User: What is the target?

Expert: It is a HAD-superfamily hydrolase (subfamily IA, variant 3) from Spirochaetales, possibly a single domain of the protein. The structures and binding outcomes discussed here are all computed, not measured.

User: The target sequence is: MLFIFDMGGVVTDNVVVIPRIAEKLGITESDFYRFAKQSALPETIAAAKRGPNPYAEGGLADLQRGTLDEAQFWYNFEKVSGIAVPCDYWRFYFQPEKIAGTYQLIEALRKKYRVVAGTNTIRCHYDVHNERGDYACFDKVYASHLMGIIKPDAEFWHFILEMERTPPEQTVFFDDNEDNVRAALKLGIQAHLFTSSDEAASAVREWL

The starting 72-residue minibinder is: SLERRLEDLADRYENYLRHLAEEAEDPDDAVDALYEFFSQMGGRDGIPPERVEEYEGELREFAARLIERLLR

Computed backbone of the complex, before any changes:
Amino acid sequence: MLFIFDMGGVVTDNVVVIPRIAEKLGITESDFYRFAKQSALPETIAAAKRGPNPYAEGGLADLQRGTLDEAQFWYNFEKVSGIAVPCDYWRFYFQPEKIAGTYQLIEALRKKYRVVAGTNTIRCHYDVHNERGDYACFDKVYASHLMGIIKPDAEFWHFILEMERTPPEQTVFFDDNEDNVRAALKLGIQAHLFTSSDEAASAVREWL
Amino acid sequence: SLERRLEDLADRYENYLRHLAEEAEDPDDAVDALYEFFSQMGGRDGIPPERVEEYEGELREFAARLIERLLR
């Protein structure tokens, strides 16, 4: 059995920074997303398809794929928006907090099984988690910005399953995003929508 | 060819492979990490897992050259 946990909203909380960034810049969140969409690499803009998830397109997707770093994102953002950005707000406002119940669940599972993280993230958030020791509970961390693949792209799980030499039917996945859960289910993974650490523990009780 | 396929993988996963090389404790561990990656991902490029040993020398040589390039 392999267990894959998302980070944001599952293992750590207080990870949503865009509202604070938008407030600091004096714009709405809607305006921020519009500018971020255009703060992408040219090829990302040229290939753009309209979709419901702003994190799956534009500069946010490029950050999460690791094809664009934060300095270049903010340079592009300044050009598109006309708003000065004096420092890396992605890093500045990122103050994640551990969800104790999930850490306890992971510790219990690791006594018998491999437990890994599978996370859409950006370079500076990944660095903050490492500095804090937030990843120490995992056997390995699979981060989108290193892999070049973002959830819910099926290749995200294919990559992990290949590296872990584990078939999807021997894999459990937790994520608080419904699109990611649905994508994993389509691959034959036992995927669960994360709502609380107590419900997650209940879902995997047979392996505890 | 095998080398062309390995270069395609190296280009596609450059960030990941650089990360593996940088986290390694010494050069032998870096080569081992990249070898393991190419042996596992090679199945998608037509190298069956049971035949990976036939290519071990080529994979390790490629890994060593790639590490020098990545950590430059």

What does the site look like?

Expert: The target offers a largely helical, hydrophobic patch of Leu146, Phe159 and Met163, along with Tyr126, charged Lys140, Glu155, Glu162 and Arg165, and accessible backbone around Gly66 and His145. The binder meets it with Tyr13, Asn15, Tyr16 and His19 from helix 1, and Glu36, Phe37, Gln40 and Arg44 from helix 2. Each variant mutates the parent, meaning the best binder so far.

User: What happens with Y13E, E36Q, Q40V and M41Y?

Expert: This variant is a far poorer predicted binder, with no reliable pose. In the parent, Tyr13 rests on the target's Phe159, Glu36 pairs with Arg165, Gln40 lies against Met163 and Arg165, and Met41 grazes the site. Removing both a ring and a salt bridge may be costly, but the four effects cannot be separated.

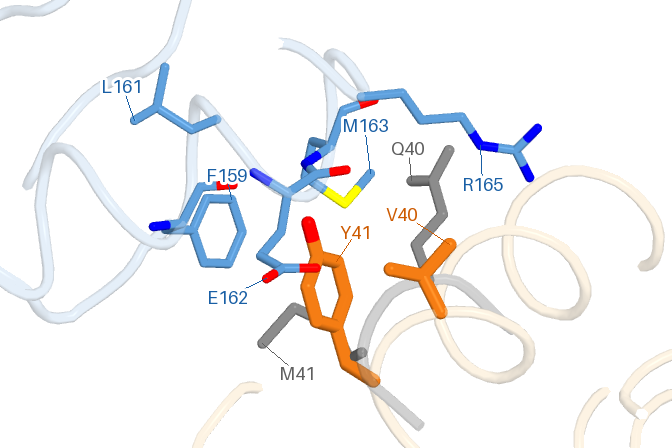
M41Y and Q40V, overlaid on the parent's pose near Phe159, Met163 and Arg165, with old side chains gray, new ones orange and target residues blue. These views use one predicted model apiece and draw its polar contacts as dashes; the text goes by what most predictions agree on, which may be fewer bonds.

User: How about Y13H with Y16A?

Expert: The pair is predicted to diminish binding sharply, leaving placement uncertain. Both helix 1 tyrosines cover the target's Phe159, and Tyr16 also meets Leu146 and Lys140. Histidine and alanine probably supply too little hydrophobic surface.

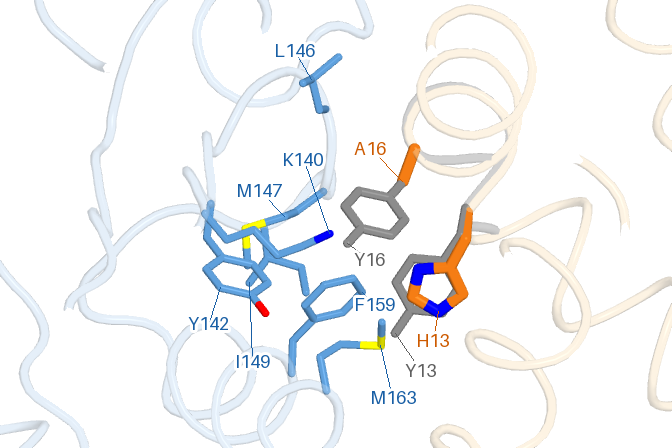
Y16A and Y13H, overlaid on the parent's pose near Leu146 and Phe159.

User: And Y16F with Q40A?

Expert: Together they are computed to be strongly favorable, and this becomes the parent. Phe16 gives up the hydrogen bond to the target's Lys140, keeps the backbone bond to Leu146 and extends its packing to Tyr142 and Met163. Ala40 touches only Met163. The binder's His19 gains a hydrogen bond to Tyr126, and its Met41 settles against Glu162. Trimming position 40 may let the helices sit closer, though neither mutation is tested alone.

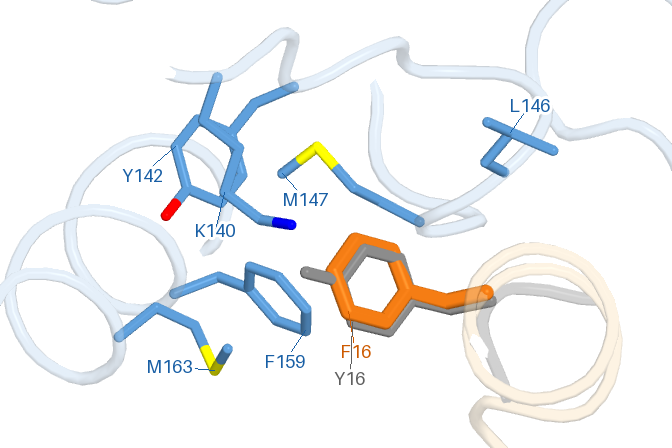
Y16F among Lys140, Tyr142, Leu146, Phe159 and Met163.

User: What do F16L and F37Y do?

Expert: They make a much poorer predicted binder. Leu16 retains the target's Leu146 and Phe159 but misses Tyr142 and Met163, while Tyr37 keeps the old ring's partners. The binder's Asn15 also loses its bond to the His145 backbone. Leucine may underfill its space, or the new hydroxyl may suit a nonpolar patch badly.

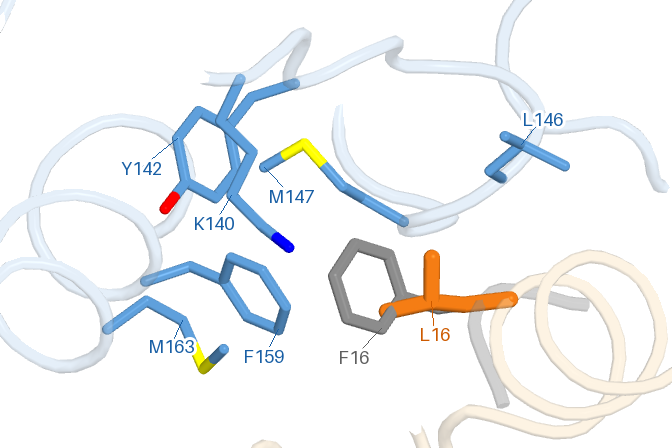
F16L near Tyr142, Leu146, Phe159 and Met163.

User: What about N15S and F37I?

Expert: These are computed to be very unfavorable, and no dependable pose emerges. Asn15 bonds to the target backbone at Gly66 and His145, which serine may be too short to reach. Isoleucine also replaces the ring lying on the target's Phe159 and Met163.

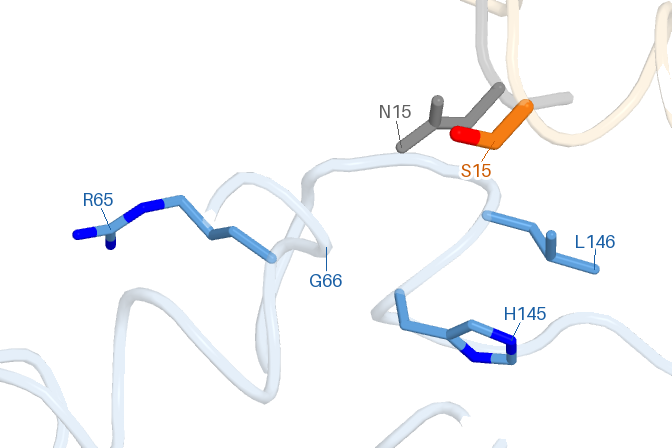
N15S, overlaid on the parent's pose beside Gly66, His145 and Leu146.

User: Suppose the mutations are N15T, E23R, F37R and A40G?

Expert: Predicted binding falls steeply, and the complex is unresolved. Threonine shortens the binder's backbone-bonding residue, Arg37 puts charge where the target presents Phe159 and Met163, and glycine could loosen helix 2. The binder's Glu23 has no lasting contact to lose.

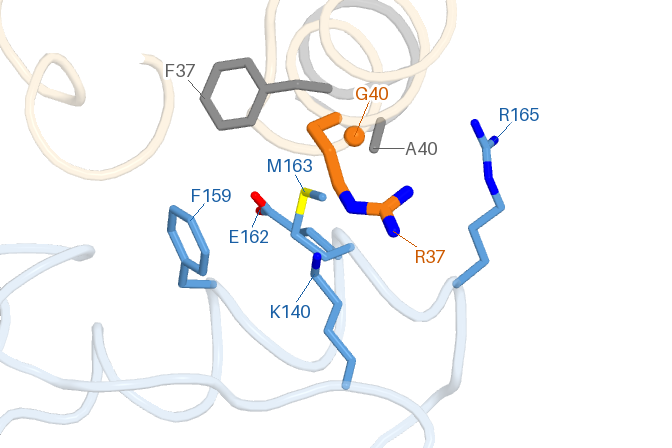
F37R and A40G, overlaid on the parent's pose near Phe159, Met163 and Arg165.

User: How does N15R with D45F fare?

Expert: It is predicted to boost binding, and both mutations carry forward. Arg15 hydrogen-bonds to the target backbone at Arg65 and His145, where asparagine used Gly66 and His145, and lies along Gly66 and Leu146. The binder's Phe16 adds Met147. Arginine's reach and multiple donors plausibly suit backbone carbonyls. Position 45 makes no consistent contact either way, though an indirect contribution remains possible.

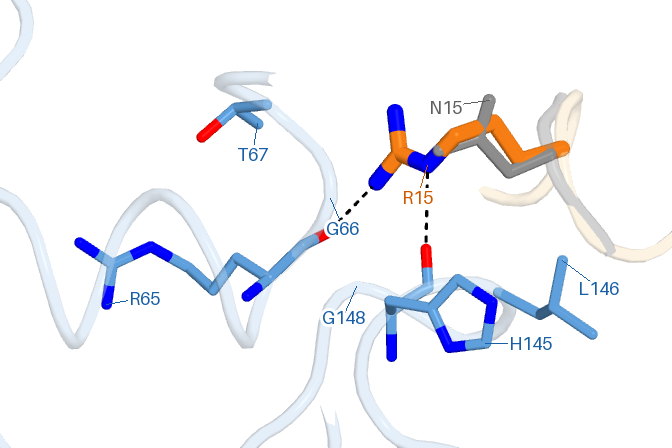
N15R beside Arg65, Gly66, His145 and Leu146.

User: What comes of F16W, E36Y, F37L and R44Y?

Expert: The result is a far poorer predicted binder that cannot be placed with confidence. It removes the acid pairing with the target's Arg165 and the arginine pairing with Glu155 and Glu162. Both central phenylalanines change too, and tryptophan may be too bulky at 16.

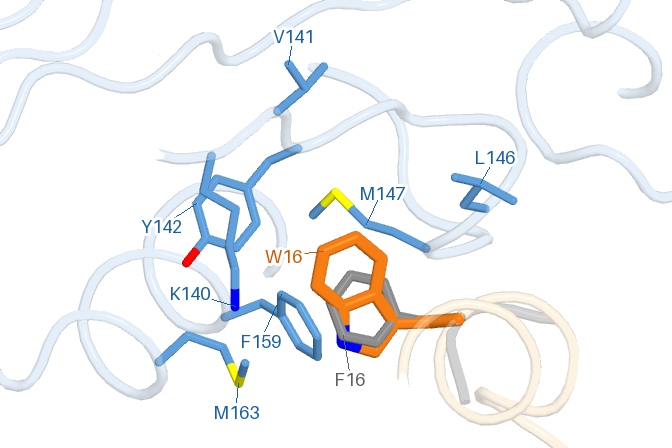
F16W among Tyr142, Leu146, Met147 and Phe159.

User: And R15L with A40F?

Expert: That combination is computed to be highly unfavorable. Leu15 still touches the target's Gly66 and Leu146, but its side chain cannot hydrogen-bond. Phe40 adds contact with Arg165, and the binder's Arg12 pairs with Glu155, yet His19 leaves the target's Tyr126 and Phe16 leaves Tyr142. Helix 1 seems less well anchored.

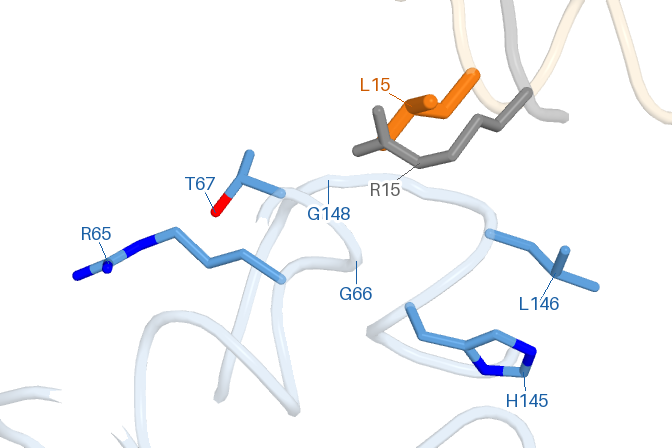
R15L beside Arg65, Gly66, His145 and Leu146.

User: What about F37V and M41L?

Expert: Predicted binding is essentially unchanged, so the parent stays. Val37 keeps the target's Met163 but loses Phe159, while Leu41 preserves methionine's contacts with Phe159, Glu162 and Met163. The binder's Phe16 slips off Met163. A ring at 37 appears dispensable, at least alongside Leu41.

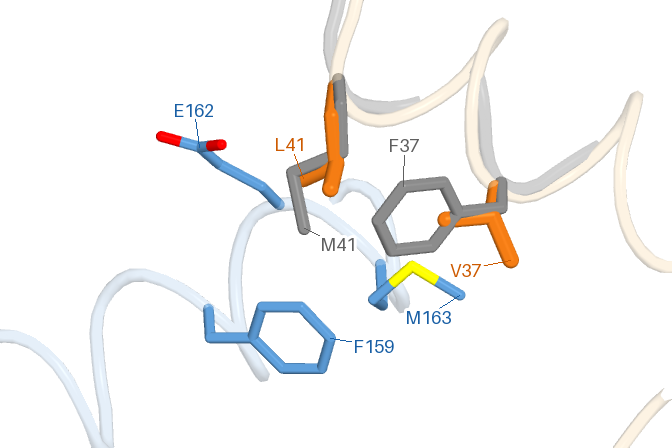
M41L and F37V facing Phe159, Glu162 and Met163.

User: What happens with D8R, Y13F, F16Y and I67T?

Expert: This is a better predicted binder, and all four enter the parent. Phe13 drops a hydrogen bond to the target's Glu155 and packs against Ile149 as well as Phe159. Tyr16 regains the bond to Lys140 and keeps Leu146, Met147 and Phe159, but loses Tyr142. Binder positions 8 and 67 make no regular target contact. Each ring may now match its surroundings better, and tyrosine's return suggests that Q40A mattered in the earlier gain.

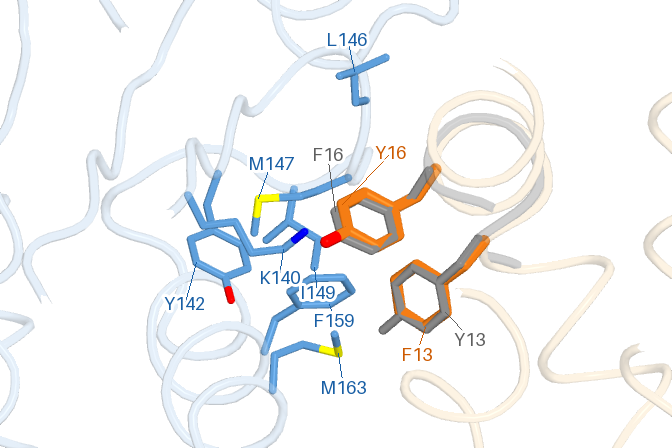
F16Y and Y13F near Lys140, Leu146, Ile149 and Phe159.

User: How do S39Y and A40V compare?

Expert: They are predicted to diminish binding. The binder's Ser39 hydrogen-bonds to the target's Arg165, which Tyr39 only brushes. Val40 meets Met163 just as alanine does. The lost bond could be responsible, as could valine's weaker preference for helices.

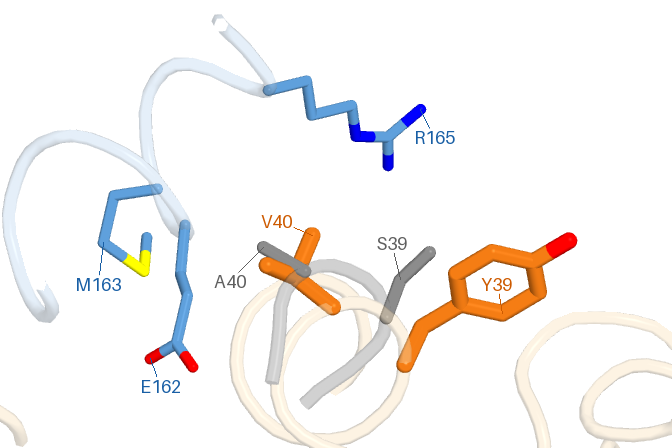
A40V and S39Y near Glu162, Met163 and Arg165.

User: And F13L with A40S?

Expert: The computed effect is strongly unfavorable. Leu13 holds the target's Phe159 but loses Ile149, while Ser40 keeps Met163 and adds a hydrogen bond to Arg165. That bond apparently cannot offset weaker packing at 13, or a polar group at 40 carries its own cost.

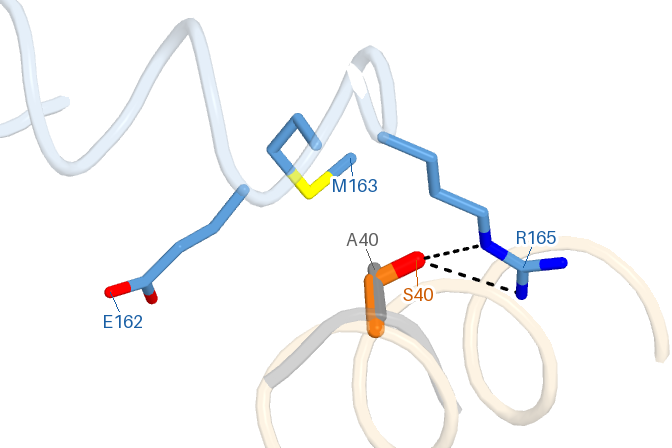
A40S beside Glu162, Met163 and Arg165.

User: What do Y16V, H19V, F37L and M41K give?

Expert: They give a much poorer predicted binder, with no trustworthy arrangement. The valines cannot make the parent's side-chain bonds to the target's Lys140 and Tyr126. On helix 2, Leu37 replaces a ring and Lys41 brings charge toward the target's Phe159 and Met163. Any of these could contribute.

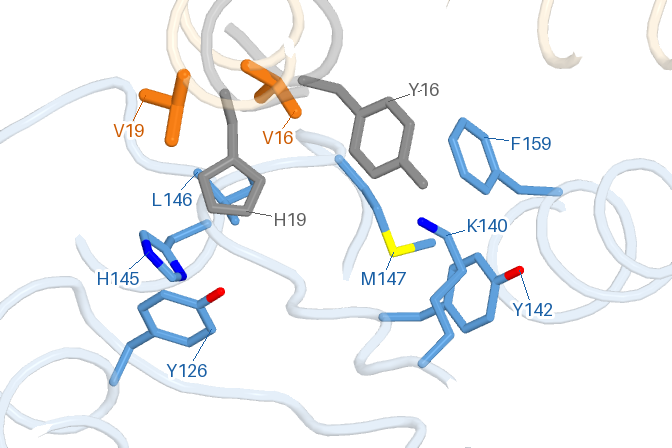
Y16V and H19V, overlaid on the parent's pose near Tyr126, Lys140 and Leu146.

User: How about R15P and A40R?

Expert: These are computed to be unfavorable. Pro15 forfeits the bonds to the target backbone, hardly reaches Leu146 and may distort helix 1. Arg40 bonds to the backbone of the target's Met163 but sits near the like-charged Arg165, whose salt bridge with the binder's Glu36 disappears.

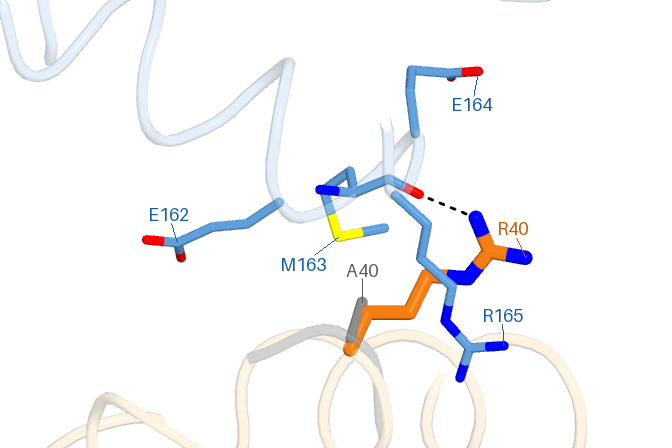
A40R near Glu162, Met163 and Arg165.

User: What about Y16H with H19K?

Expert: The pair is predicted to diminish binding greatly, and the binding mode becomes unclear. The parent's rings at both positions rest on the target's Leu146 while bonding to Lys140 and Tyr126. A smaller, more polar ring and a flexible lysine probably reproduce that poorly.

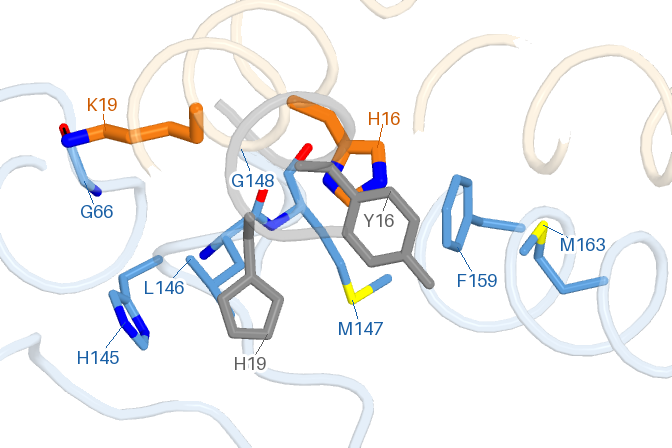
Y16H and H19K, overlaid on the parent's pose near Leu146, Met147 and Phe159.

User: And R15N with H19L?

Expert: This variant is a far poorer predicted binder. Asn15 bonds to the target backbone at Gly66 instead of Arg65 and His145. Leu19 keeps Leu146 but loses Tyr126 entirely. The binder's Arg12 gains a bond to the Met147 backbone, while its Tyr16 loses packing there. Asparagine served in earlier parents, so losing histidine may explain much of the drop.

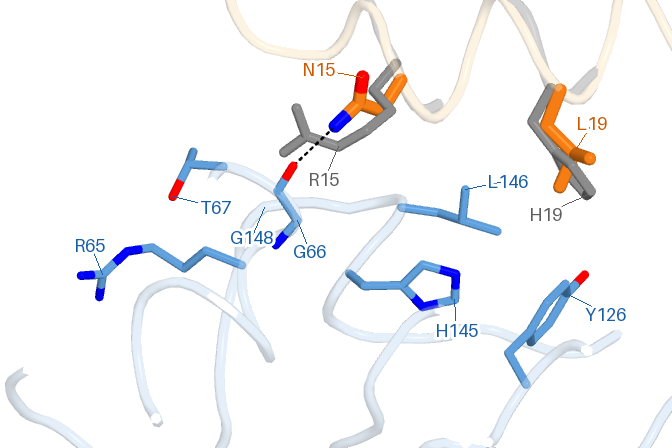
R15N and H19L near Arg65, Gly66, Tyr126 and His145.

User: What is the effect of F37Y and A40D?

Expert: It is computed to be severely unfavorable, with no convincing pose. The parent's Phe37 and Ala40 both rest on the target's Met163. A hydroxyl and a carboxylate would probably be costly to bury there, and aspartate could also repel the target's Glu162.

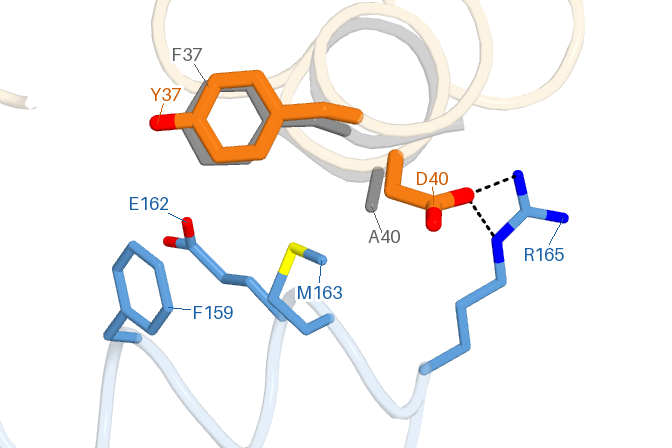
A40D and F37Y, overlaid on the parent's pose near Phe159, Glu162, Met163 and Arg165.

User: Which design is best overall?

Expert: It is the parent carrying D8R, Y13F, N15R, Q40A, D45F and I67T, with Tyr16 restored. It is a far better predicted binder than the start, and its interface is modelled confidently.

Its sequence is: SLERRLERLADRFERYLRHLAEEAEDPDDAVDALYEFFSAMGGRFGIPPERVEEYEGELREFAARLTERLLR

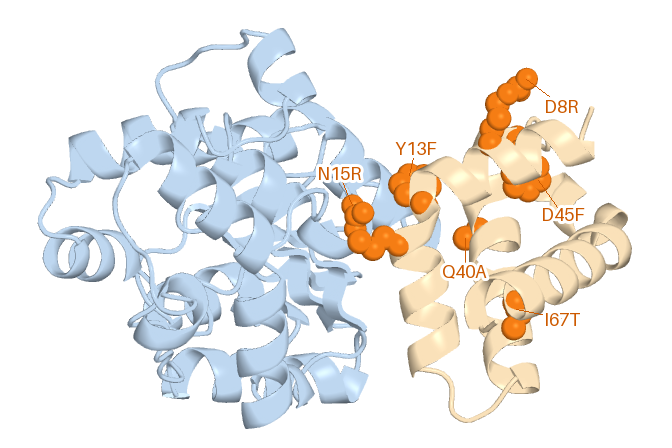
The final complex, with the target pale blue, the binder pale orange and side chains that differ from the start as orange spheres.

User: What does this target want from a binder?

Expert: On helix 1, the predictions favor Phe13 against the target's Ile149 and Phe159, and tyrosine or phenylalanine at 16 over Leu146 and Phe159. They favor long, hydrogen-bonding Arg15 to reach the target backbone, and His19 to engage Tyr126.

On helix 2, they favor nonpolar residues at 37 and 41 and a small alanine at 40, covering the target's Met163. At the rim, the binder's Glu36 and Ser39 meet Arg165, and its Arg44 pairs with Glu155 and Glu162.

They disfavor other side chains at 16, loss of the ring at 13 or 19, short or nonpolar residues at 15, and added charge or bulk at 37, 40 and 41. Since every variant combines mutations, these single-position preferences remain inferences.